# Fitting an antibody to a DUF551 domain

A binder for this site on a bacterial DUF551 domain-containing protein faced a mixed chemical problem. Acidic side chains lay among aromatic and aliphatic ones, across both strands and loops. Covering the oily groups risked taking water from the charged ones without offering a partner in return.

The structures and binding effects described here were computed, not measured, and may be mistaken.

Target: MTDWTNPTRKPRAYEPVTVQTEKGEEFHGLCWSKARGEFIEPISNSSAESVIGKITGWRYPDPEPDQTPAP

Starting antibody Fv: VH: QVQLVQSGAEVKKPGASVKVSCKASGYNFTDSSFHWVRQAPGQGLEWMGTIYRDGGTTNYAQKFQGRVSMTRDTSTSTVYMELSSLRYEDTAVYYCARVEATTIRTGGRSTFEYKIYWGQGTLVTVSS VL: QSVLTQPASVSGSPGQSITISCTGTSSDVGDFNYLSWYQQHPGKAPKLMIYEVSKRASGVSSRFSGSKSGNTASLTISGLQAEDEADYYCFSETADTPTVFGGGTKLTVL

Predicted structure:
């Protein structure tokens, strides 16, 4: 089940998160910058909200694709 | 339409400093960071550092830590890179590059498009 | 300090496909690094070709494609043309770690 965390609670810095915008869009691969105090888009180093609009929720992504238990 | 214009070529002596400017035209540069990248004659590309849009936050390559300073003048849309204690091996073409991210919205599944704009390069020659 | 290893040169004939490799560590090429490919013709500024491993930049021919496997990223150019003769650089970047270019690969079209 997808549980969105309110942005008043911050994720661990610099780890990838998925965010939801107020328009219900999902964006992957964003992160929290502790130094800037905001979510960022890491390729352009832009404030995430300046690029995608207001963030209303975030979550850590599903377990890594190649992290299935060892055979 | 979008241009990055760098200051002209310079000749400097060892031990001196150089300050290269990079003036951005167009109004959407405010969402961008700027990379400084140099290339010595016949050599590959070398990232020197990045200056971010916000308050002048910077990230410098370890090799240049202590010798490089990157600054921004928002009133003139100009970024600067200053390299001090110049050595012969600092002879290179110095580029600024502006990175932009825009969105391509597709309802519940959206993606990013990236554009990079490069200045024309500034030759800095360190010679006795 | 990170190192991205590329072959010094590669060659191919017009119409063939060639692949340029870029090998690093999991932190340079792995799951969360953003890896790009740049083309540079002599005397000119670099041009972004591929970003996020496999996404073509705006205006880049579909003859260019990118992929990765393990700690090696690859740029593939199909239908090789004389204009593809250039230097190619991989570039790893993230918001919070030092970024680095690969050593570069000279592509010769024979």
């Amino acid at each position: 089940m997808t549980d969105w965390t309110n942005p008043t609670r911050k994720p661990r810095a610099y780890e990838p998160v998925t965010v939801q915008t107020e328009k219900g869009e999902e964006f992957h691969g964003l992160c929290w910058s502790k130094a800037r105090g905001e979510f960022i888009e890491p390729i352009s180093n832009s404030s995430a909200e300046s690029v995608i609009g207001k963030i209303t929720g975030w979550r850590y992504p599903d377990p890594e694709p190649d992290q299935t238990p060892a055979p | 339409q979008v241009q990055l214009v760098q200051s002209g070529a310079e000749v400097k002596k060892p031990g001196a400093s150089v300050k290269v400017s990079c003036k951005a035209s167009g109004y959407n540069f405010t969402d961008s960071s700027f990379h400084w990248v140099r290339q010595a004659p016949g050599q590959g590309l070398e990232w020197m550092g990045t200056i971010y849009r916000d308050g002048g936050t910077t990230n410098y390559a370890q090799k240049f830590q202590g010798r490089v300073s990157m600054t921004r003048d928002t009133s003139t849309s100009t970024v600067y890179m200053e390299l001090s204690s110049l050595r012969y091996e600092d002879t290179a073409v110095y580029y600024c590059a502006r990175v932009e991210a825009t969105t391509i919205r597709t309802g519940g599944r959206s993606t990013f498009e990236y554009k990079i704009y490069w200045g024309q390069g500034t030759l800095v020659t360190v010679s006795s | 300090q990170s190192v991205l290893t590329q072959p010094a040169s590669v060659s191919g004939s017009p119409g063939q496909s060639i692949t340029i490799s870029c090998t690093g560590t999991s932190s340079d090429v792995g799951d969360f690094n953003y890896l790009s490919w740049y083309q540079q013709h002599p005397g000119k500024a670099p041009k972004l070709m591929i970003y996020e491993v496999s996404k073509r930049a705006s205006g880049v021919s579909s003859r260019f494609s990118g992929s990765k496997s393990g700690n090696t990223a690859s740029l593939t150019i199909s239908g090789l043309q004389a204009e593809d003769e250039a230097d190619y650089y991989c570039f790893s970047e993230t918001a919070d770690t030092p970024t680095v270019f690969g050593g570069g690969t000279k592509l010769t079209v024979l």

Antibody residues are labelled VH or VL and numbered sequentially along each chain; unlabelled residues belong to the target. Each variant was made from, and compared with, the best design so far.

## Methionine in place of VH Arg105, glycine in place of VH Ser110, lysine in place of VH Tyr114

All three lay in CDR-H3. The arginine formed a salt bridge with Glu25, the serine touched Phe27, and the tyrosine hydrogen-bonded to Glu41 and leaned on Ile43.

The edits were predicted to be very helpful, making this the best design so far. Methionine packed against Glu25 and Phe27, and lysine against Ile43. VH Gly110 made backbone hydrogen bonds with Glu26 and His28, and VH Gly108 with Glu26. Pairing with this strand may have outweighed the lost side-chain bonds, though no single edit could be credited.

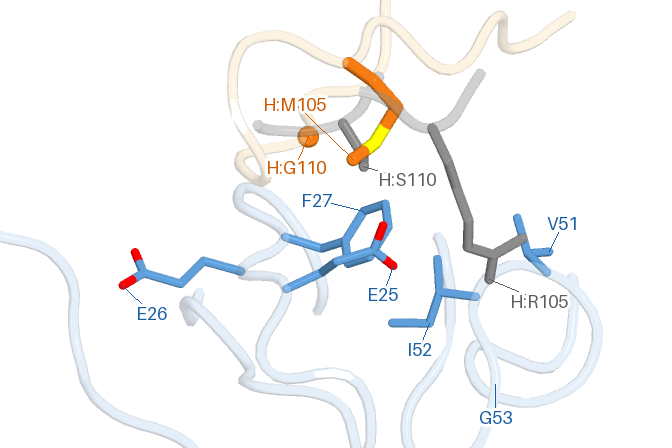
VH Met105 and Gly110 near Glu25, Glu26 and Phe27, with old side chains gray, new ones orange and target residues blue. In every panel, a dashed line is a polar contact in that particular model; the description keeps to bonds found in a majority of the models.

## Glutamine in place of VH Ser33, tyrosine in place of VH Val99, serine in place of VH Thr111

The original serine grazed Ser44, the valine grazed Ile43, and the threonine rested on His28. This combination was predicted to be very harmful. No reliable pose emerged, so contacts could not identify the cause.

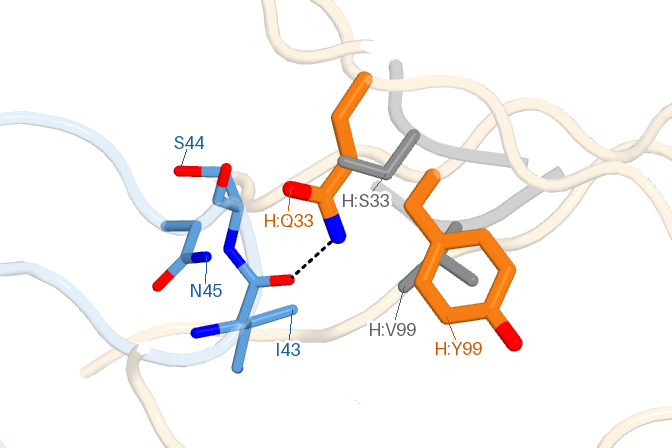
VH Gln33 and Tyr99 with Ile43, Ser44 and Asn45.

## Methionine in place of VH Phe112

The phenylalanine nestled among Phe27, Leu30, Glu41 and Ile52. Replacing it was predicted to be very harmful, leaving no dependable pose. Methionine is also hydrophobic, so the patch probably needed the ring's flat, rigid shape as well.

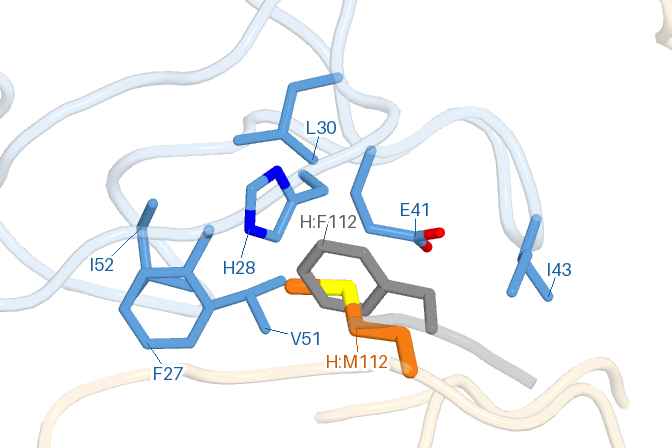
VH Met112 with Phe27, Leu30, Glu41 and Ile52.

## Arginine in place of VH Met105, tyrosine in place of VH Phe112, glycine in place of VL Asp96

The methionine touched Glu25 and Phe27, the phenylalanine occupied its hydrophobic patch, and the aspartate met Tyr14. Together the edits were predicted to be severely harmful, and the binding position became uncertain. Burying tyrosine's hydroxyl may have been costly, but that edit was not isolated.

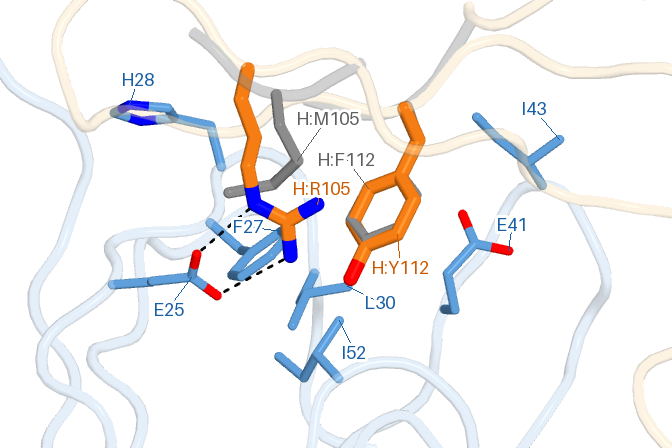
VH Tyr112 and Arg105 with Glu25, Phe27, Leu30 and Ile52.

## Threonine in place of VH Lys114, phenylalanine in place of VL Tyr34

The lysine lay against Ile43, while the CDR-L1 tyrosine touched Tyr14, Cys31 and Pro42. The pair was predicted to be very harmful. Without a trustworthy pose, the shorter side chain and the missing hydroxyl both remained suspects.

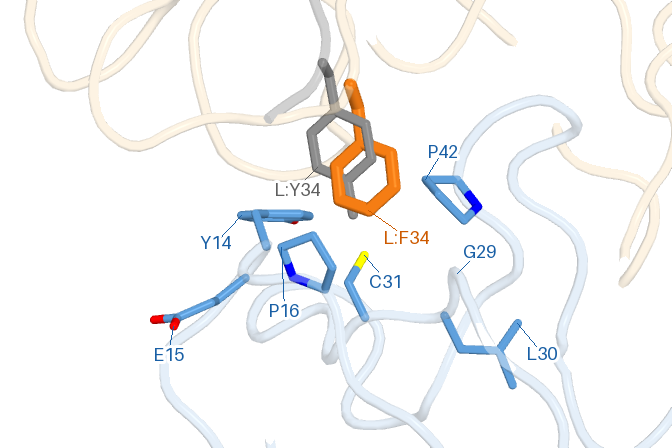
VL Phe34 with Tyr14, Cys31 and Pro42.

## Aspartate in place of VH Glu100, phenylalanine in place of VL Tyr51

Both original residues, one in CDR-H3 and one in the framework, only brushed Ile43. These conservative edits were predicted to be strongly harmful. Yet phenylalanine packed against Ile43, and VH Val99 and VH Thr103 regained contact with Ser44 and Phe27, respectively. The contacts did not explain the decline.

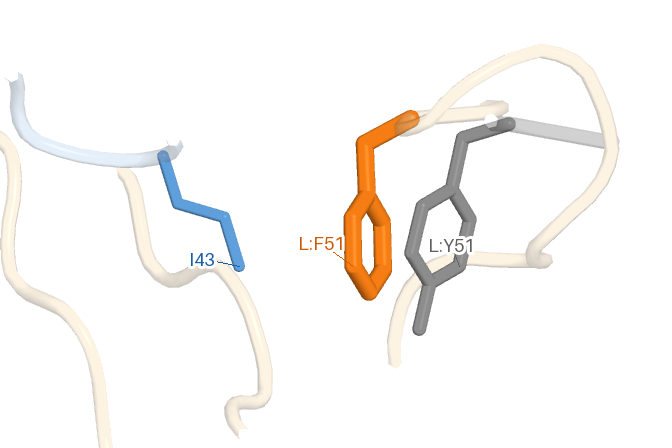
VL Phe51 beside Ile43.

## Tryptophan in place of VH Lys114

Lysine's contact was with Ile43. Tryptophan was predicted to be very harmful and yielded no convincing pose. The starting design had accommodated tyrosine here, so perhaps the larger fused ring was too much, or the lost positive charge mattered.

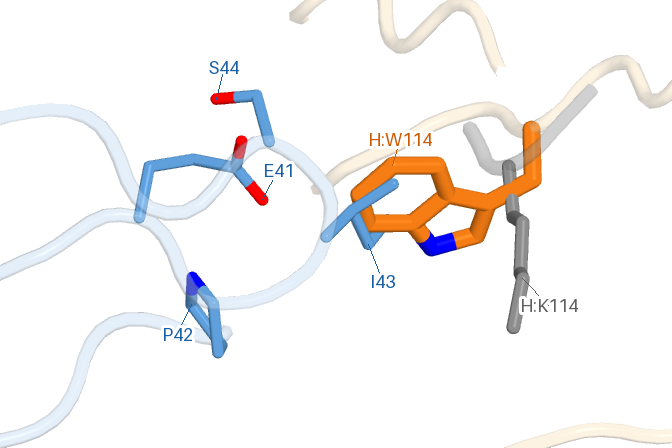
VH Trp114, laid onto the earlier pose, near Glu41, Pro42 and Ile43.

## Arginine in place of VH Gly110

Glycine's backbone paired with Glu26 and His28. The edit was predicted to be harmful. Arginine formed a salt bridge with Glu25, touched Phe27 and kept the His28 bond. However, the loop's backbone bonds to Glu26 disappeared, and VH Met105 left Phe27. The new ion pair apparently could not make up for disturbing the close fit along the strand.

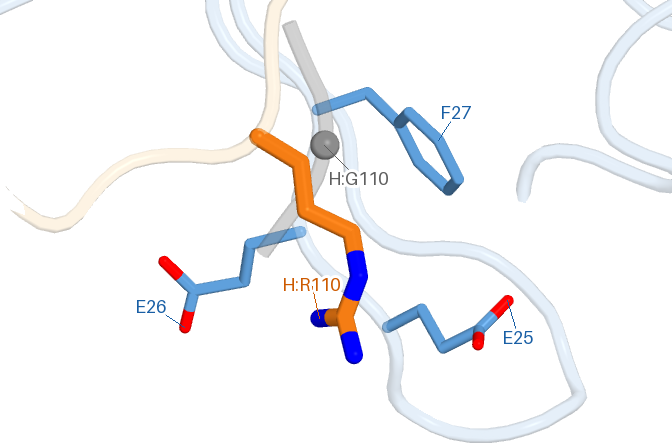
VH Arg110 with Glu25, Glu26 and Phe27.

## Serine in place of VH Phe112

The ring contacted Phe27, Leu30, Glu41 and Ile52. Its removal was predicted to be very harmful. The antibody shifted, serine merely skimmed Ile43, and the backbone bonds to Glu26 were lost despite new VL contacts with Tyr14. The ring probably helped hold the whole loop in position.

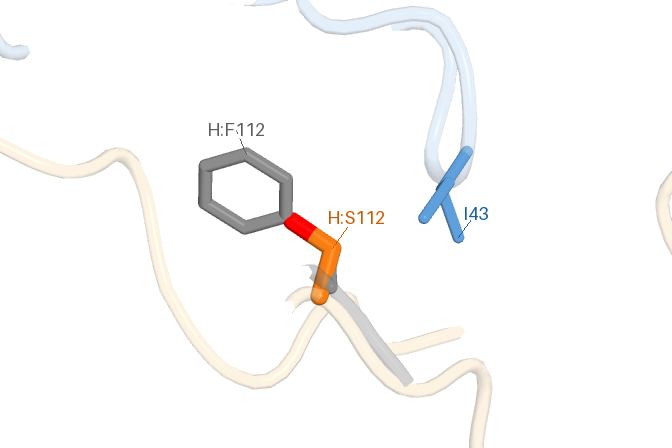
VH Ser112 near Ile43, with the old binder laid onto the new pose.

## Arginine in place of VH Ala101, leucine in place of VH Lys114, phenylalanine in place of VL Tyr34

The alanine and lysine both touched Ile43; the tyrosine met Tyr14, Cys31 and Pro42. This variant was predicted to be harmful. In a shifted pose, arginine formed a salt bridge with Glu41, leucine had no consistent partner, and phenylalanine contacted Pro16, Gly29, Pro42 and Ile43. Lost packing on Tyr14 and His28 may have offset the gains.

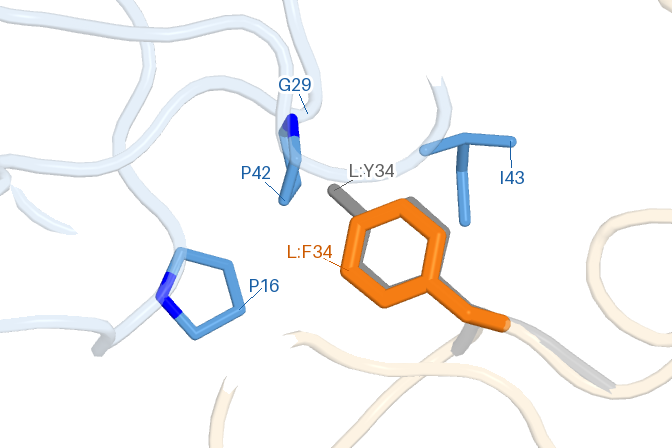
VL Phe34 with Pro16, Gly29, Pro42 and Ile43, the old binder laid onto the new pose.

## Tryptophan in place of VH Phe112, isoleucine in place of VH Lys114

The phenylalanine sat in the patch around Phe27, and the lysine beside Ile43. The two edits were predicted to be severely harmful, with no credible pose. Either could have been responsible, but added hydrophobicity evidently was not enough.

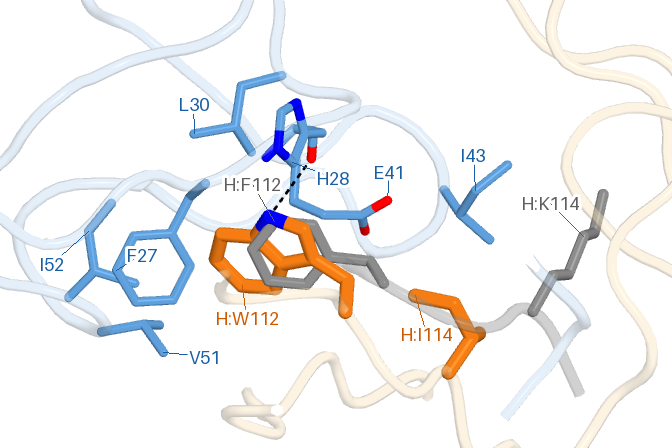
VH Trp112 and Ile114 with Phe27, Leu30, Ile43 and Ile52.

## Glutamine in place of VH Arg53, tyrosine in place of VH Ala101

The CDR-H2 arginine touched Ser44 and hydrogen-bonded to Ser46, while the alanine rested on Ile43. The combination was predicted to be very harmful and gave no reliable pose. Crowding by tyrosine was one possible cause.

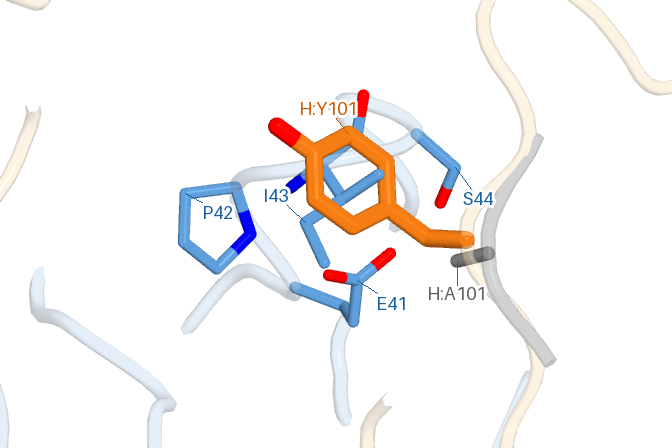
VH Tyr101, laid onto the earlier pose, near Glu41, Ile43 and Ser44.

## Serine in place of VH Ala101

Alanine offered only a methyl group to Ile43. Serine was predicted to be helpful, and this became the best design so far. It kept the Ile43 contact and hydrogen-bonded to Glu41, while VH Phe112 gained contact with His28. The hydroxyl likely gave the carboxylate a partner while adding little bulk.

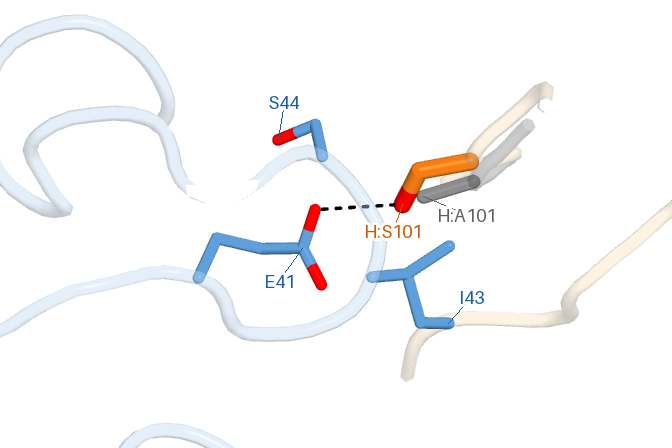
VH Ser101 with Glu41, Ile43 and Ser44.

## Asparagine in place of VH Ser33, tyrosine in place of VH Ser101

VH Ser33 lightly touched Ser44, and VH Ser101 engaged Glu41 and Ile43. Replacing both was predicted to be very harmful, and the pose became uncertain. Tyrosine at this position had accompanied a similar result earlier, which cast suspicion on its bulk without proving the point.

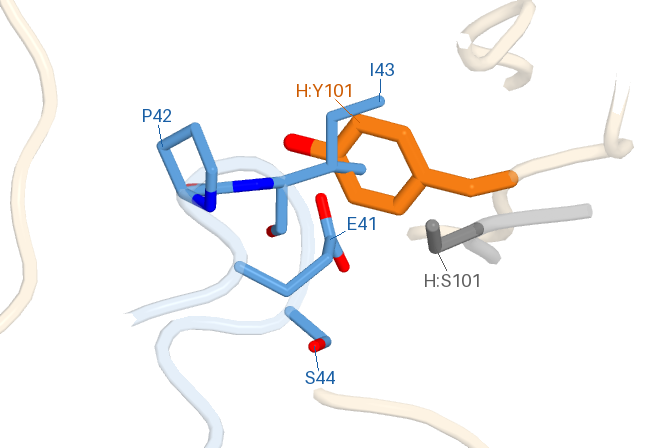
VH Tyr101, laid onto the earlier pose, beside Glu41 and Ile43.

## Methionine in place of VL Tyr34

The tyrosine now spanned Tyr14, Pro16, Cys31 and Pro42. Methionine was predicted to be harmless but brought no clear gain, and it was not kept. It packed against Pro42 and Ile43 instead, suggesting that this surface could accept a flexible hydrophobic chain.

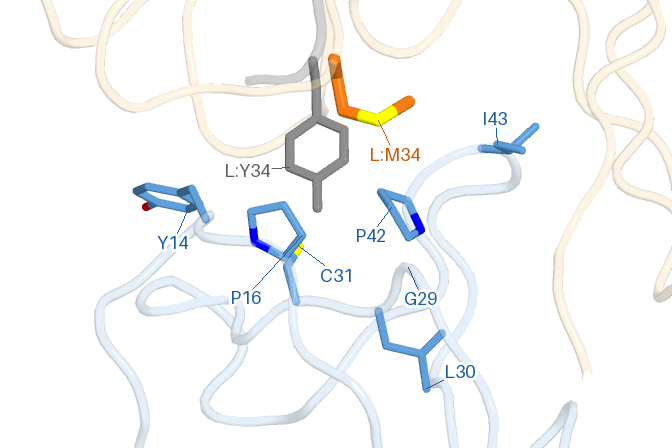
VL Met34 with Tyr14, Pro16, Pro42 and Ile43.

## Asparagine in place of VH Ser33, histidine in place of VH Arg53

The serine grazed Ser44; the arginine packed against it and hydrogen-bonded to Ser46. These edits were predicted to be helpful, giving a new best design so far. Both new residues hydrogen-bonded to the Ser44 backbone, and histidine retained the Ser46 bond. Together they probably satisfied this loop's polar groups better. Asparagine's presence here also pointed to VH Tyr101 as the earlier problem.

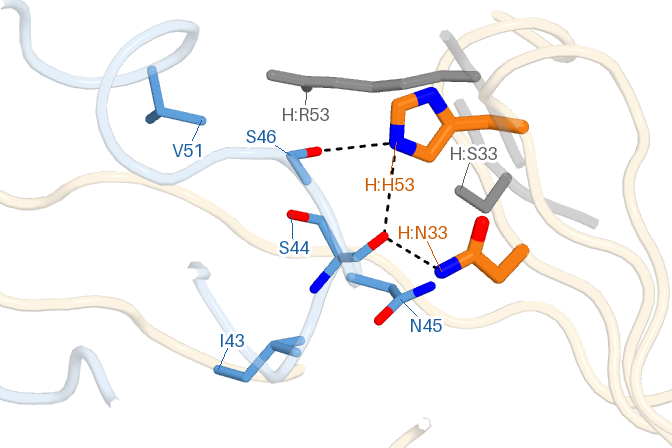
VH His53 and Asn33 with Ser44, Asn45 and Ser46.

## Asparagine in place of VL Asp31

This CDR-L1 aspartate made glancing contact with Ala13 and Tyr14. Neutralizing it was predicted to be harmless, with no real benefit, and the edit was not kept. Asparagine only brushed Tyr14, so the position seemed peripheral.

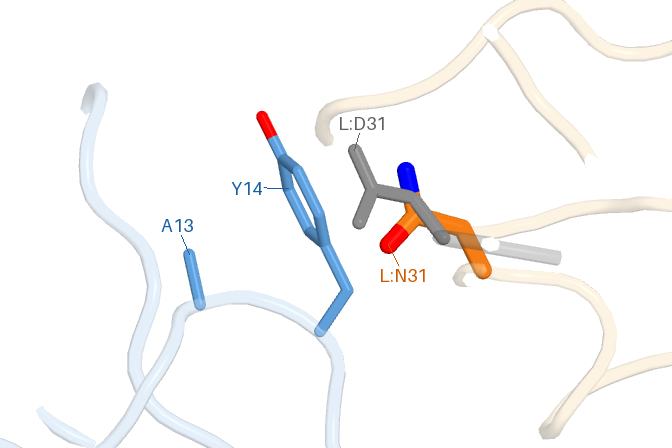
VL Asn31 near Ala13 and Tyr14.

## What this target wants from a binder

The best design overall carried VH Asn33, His53, Ser101, Met105, Gly110 and Lys114, with VL unchanged. It was predicted to bind far better than the start, through a confidently modelled interface.

Final design: VH: QVQLVQSGAEVKKPGASVKVSCKASGYNFTDSNFHWVRQAPGQGLEWMGTIYHDGGTTNYAQKFQGRVSMTRDTSTSTVYMELSSLRYEDTAVYYCARVESTTIMTGGRGTFEKKIYWGQGTLVTVSS VL: QSVLTQPASVSGSPGQSITISCTGTSSDVGDFNYLSWYQQHPGKAPKLMIYEVSKRASGVSSRFSGSKSGNTASLTISGLQAEDEADYYCFSETADTPTVFGGGTKLTVL

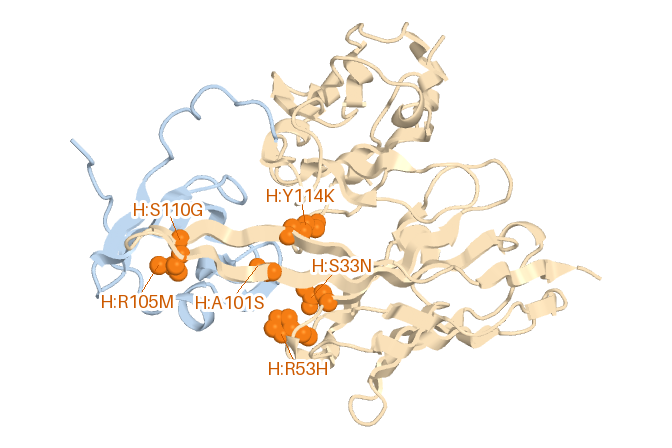
The final complex, with the target pale blue, the antibody pale orange and side chains differing from the start as orange spheres.

The predictions favored an interface centered on CDR-H3. VH Phe112 supplied a flat ring for the patch formed by Phe27, Leu30 and Ile52. VH Gly108 and Gly110 paired their backbones with the strand carrying Glu26 and His28, while VH Met105 covered Phe27. Around Glu41 and Ile43, the preference was for a small hydroxyl at VH 101 and lysine at VH 114.

Farther out, the models favored hydrogen-bonding side chains at VH 33 and 53 for Ser44 and Ser46, and accepted tyrosine or methionine at VL 34 against Pro42. They argued against replacing VH Phe112 or VH Lys114, enlarging VH 101 beyond serine, or buying a salt bridge at the expense of backbone pairing.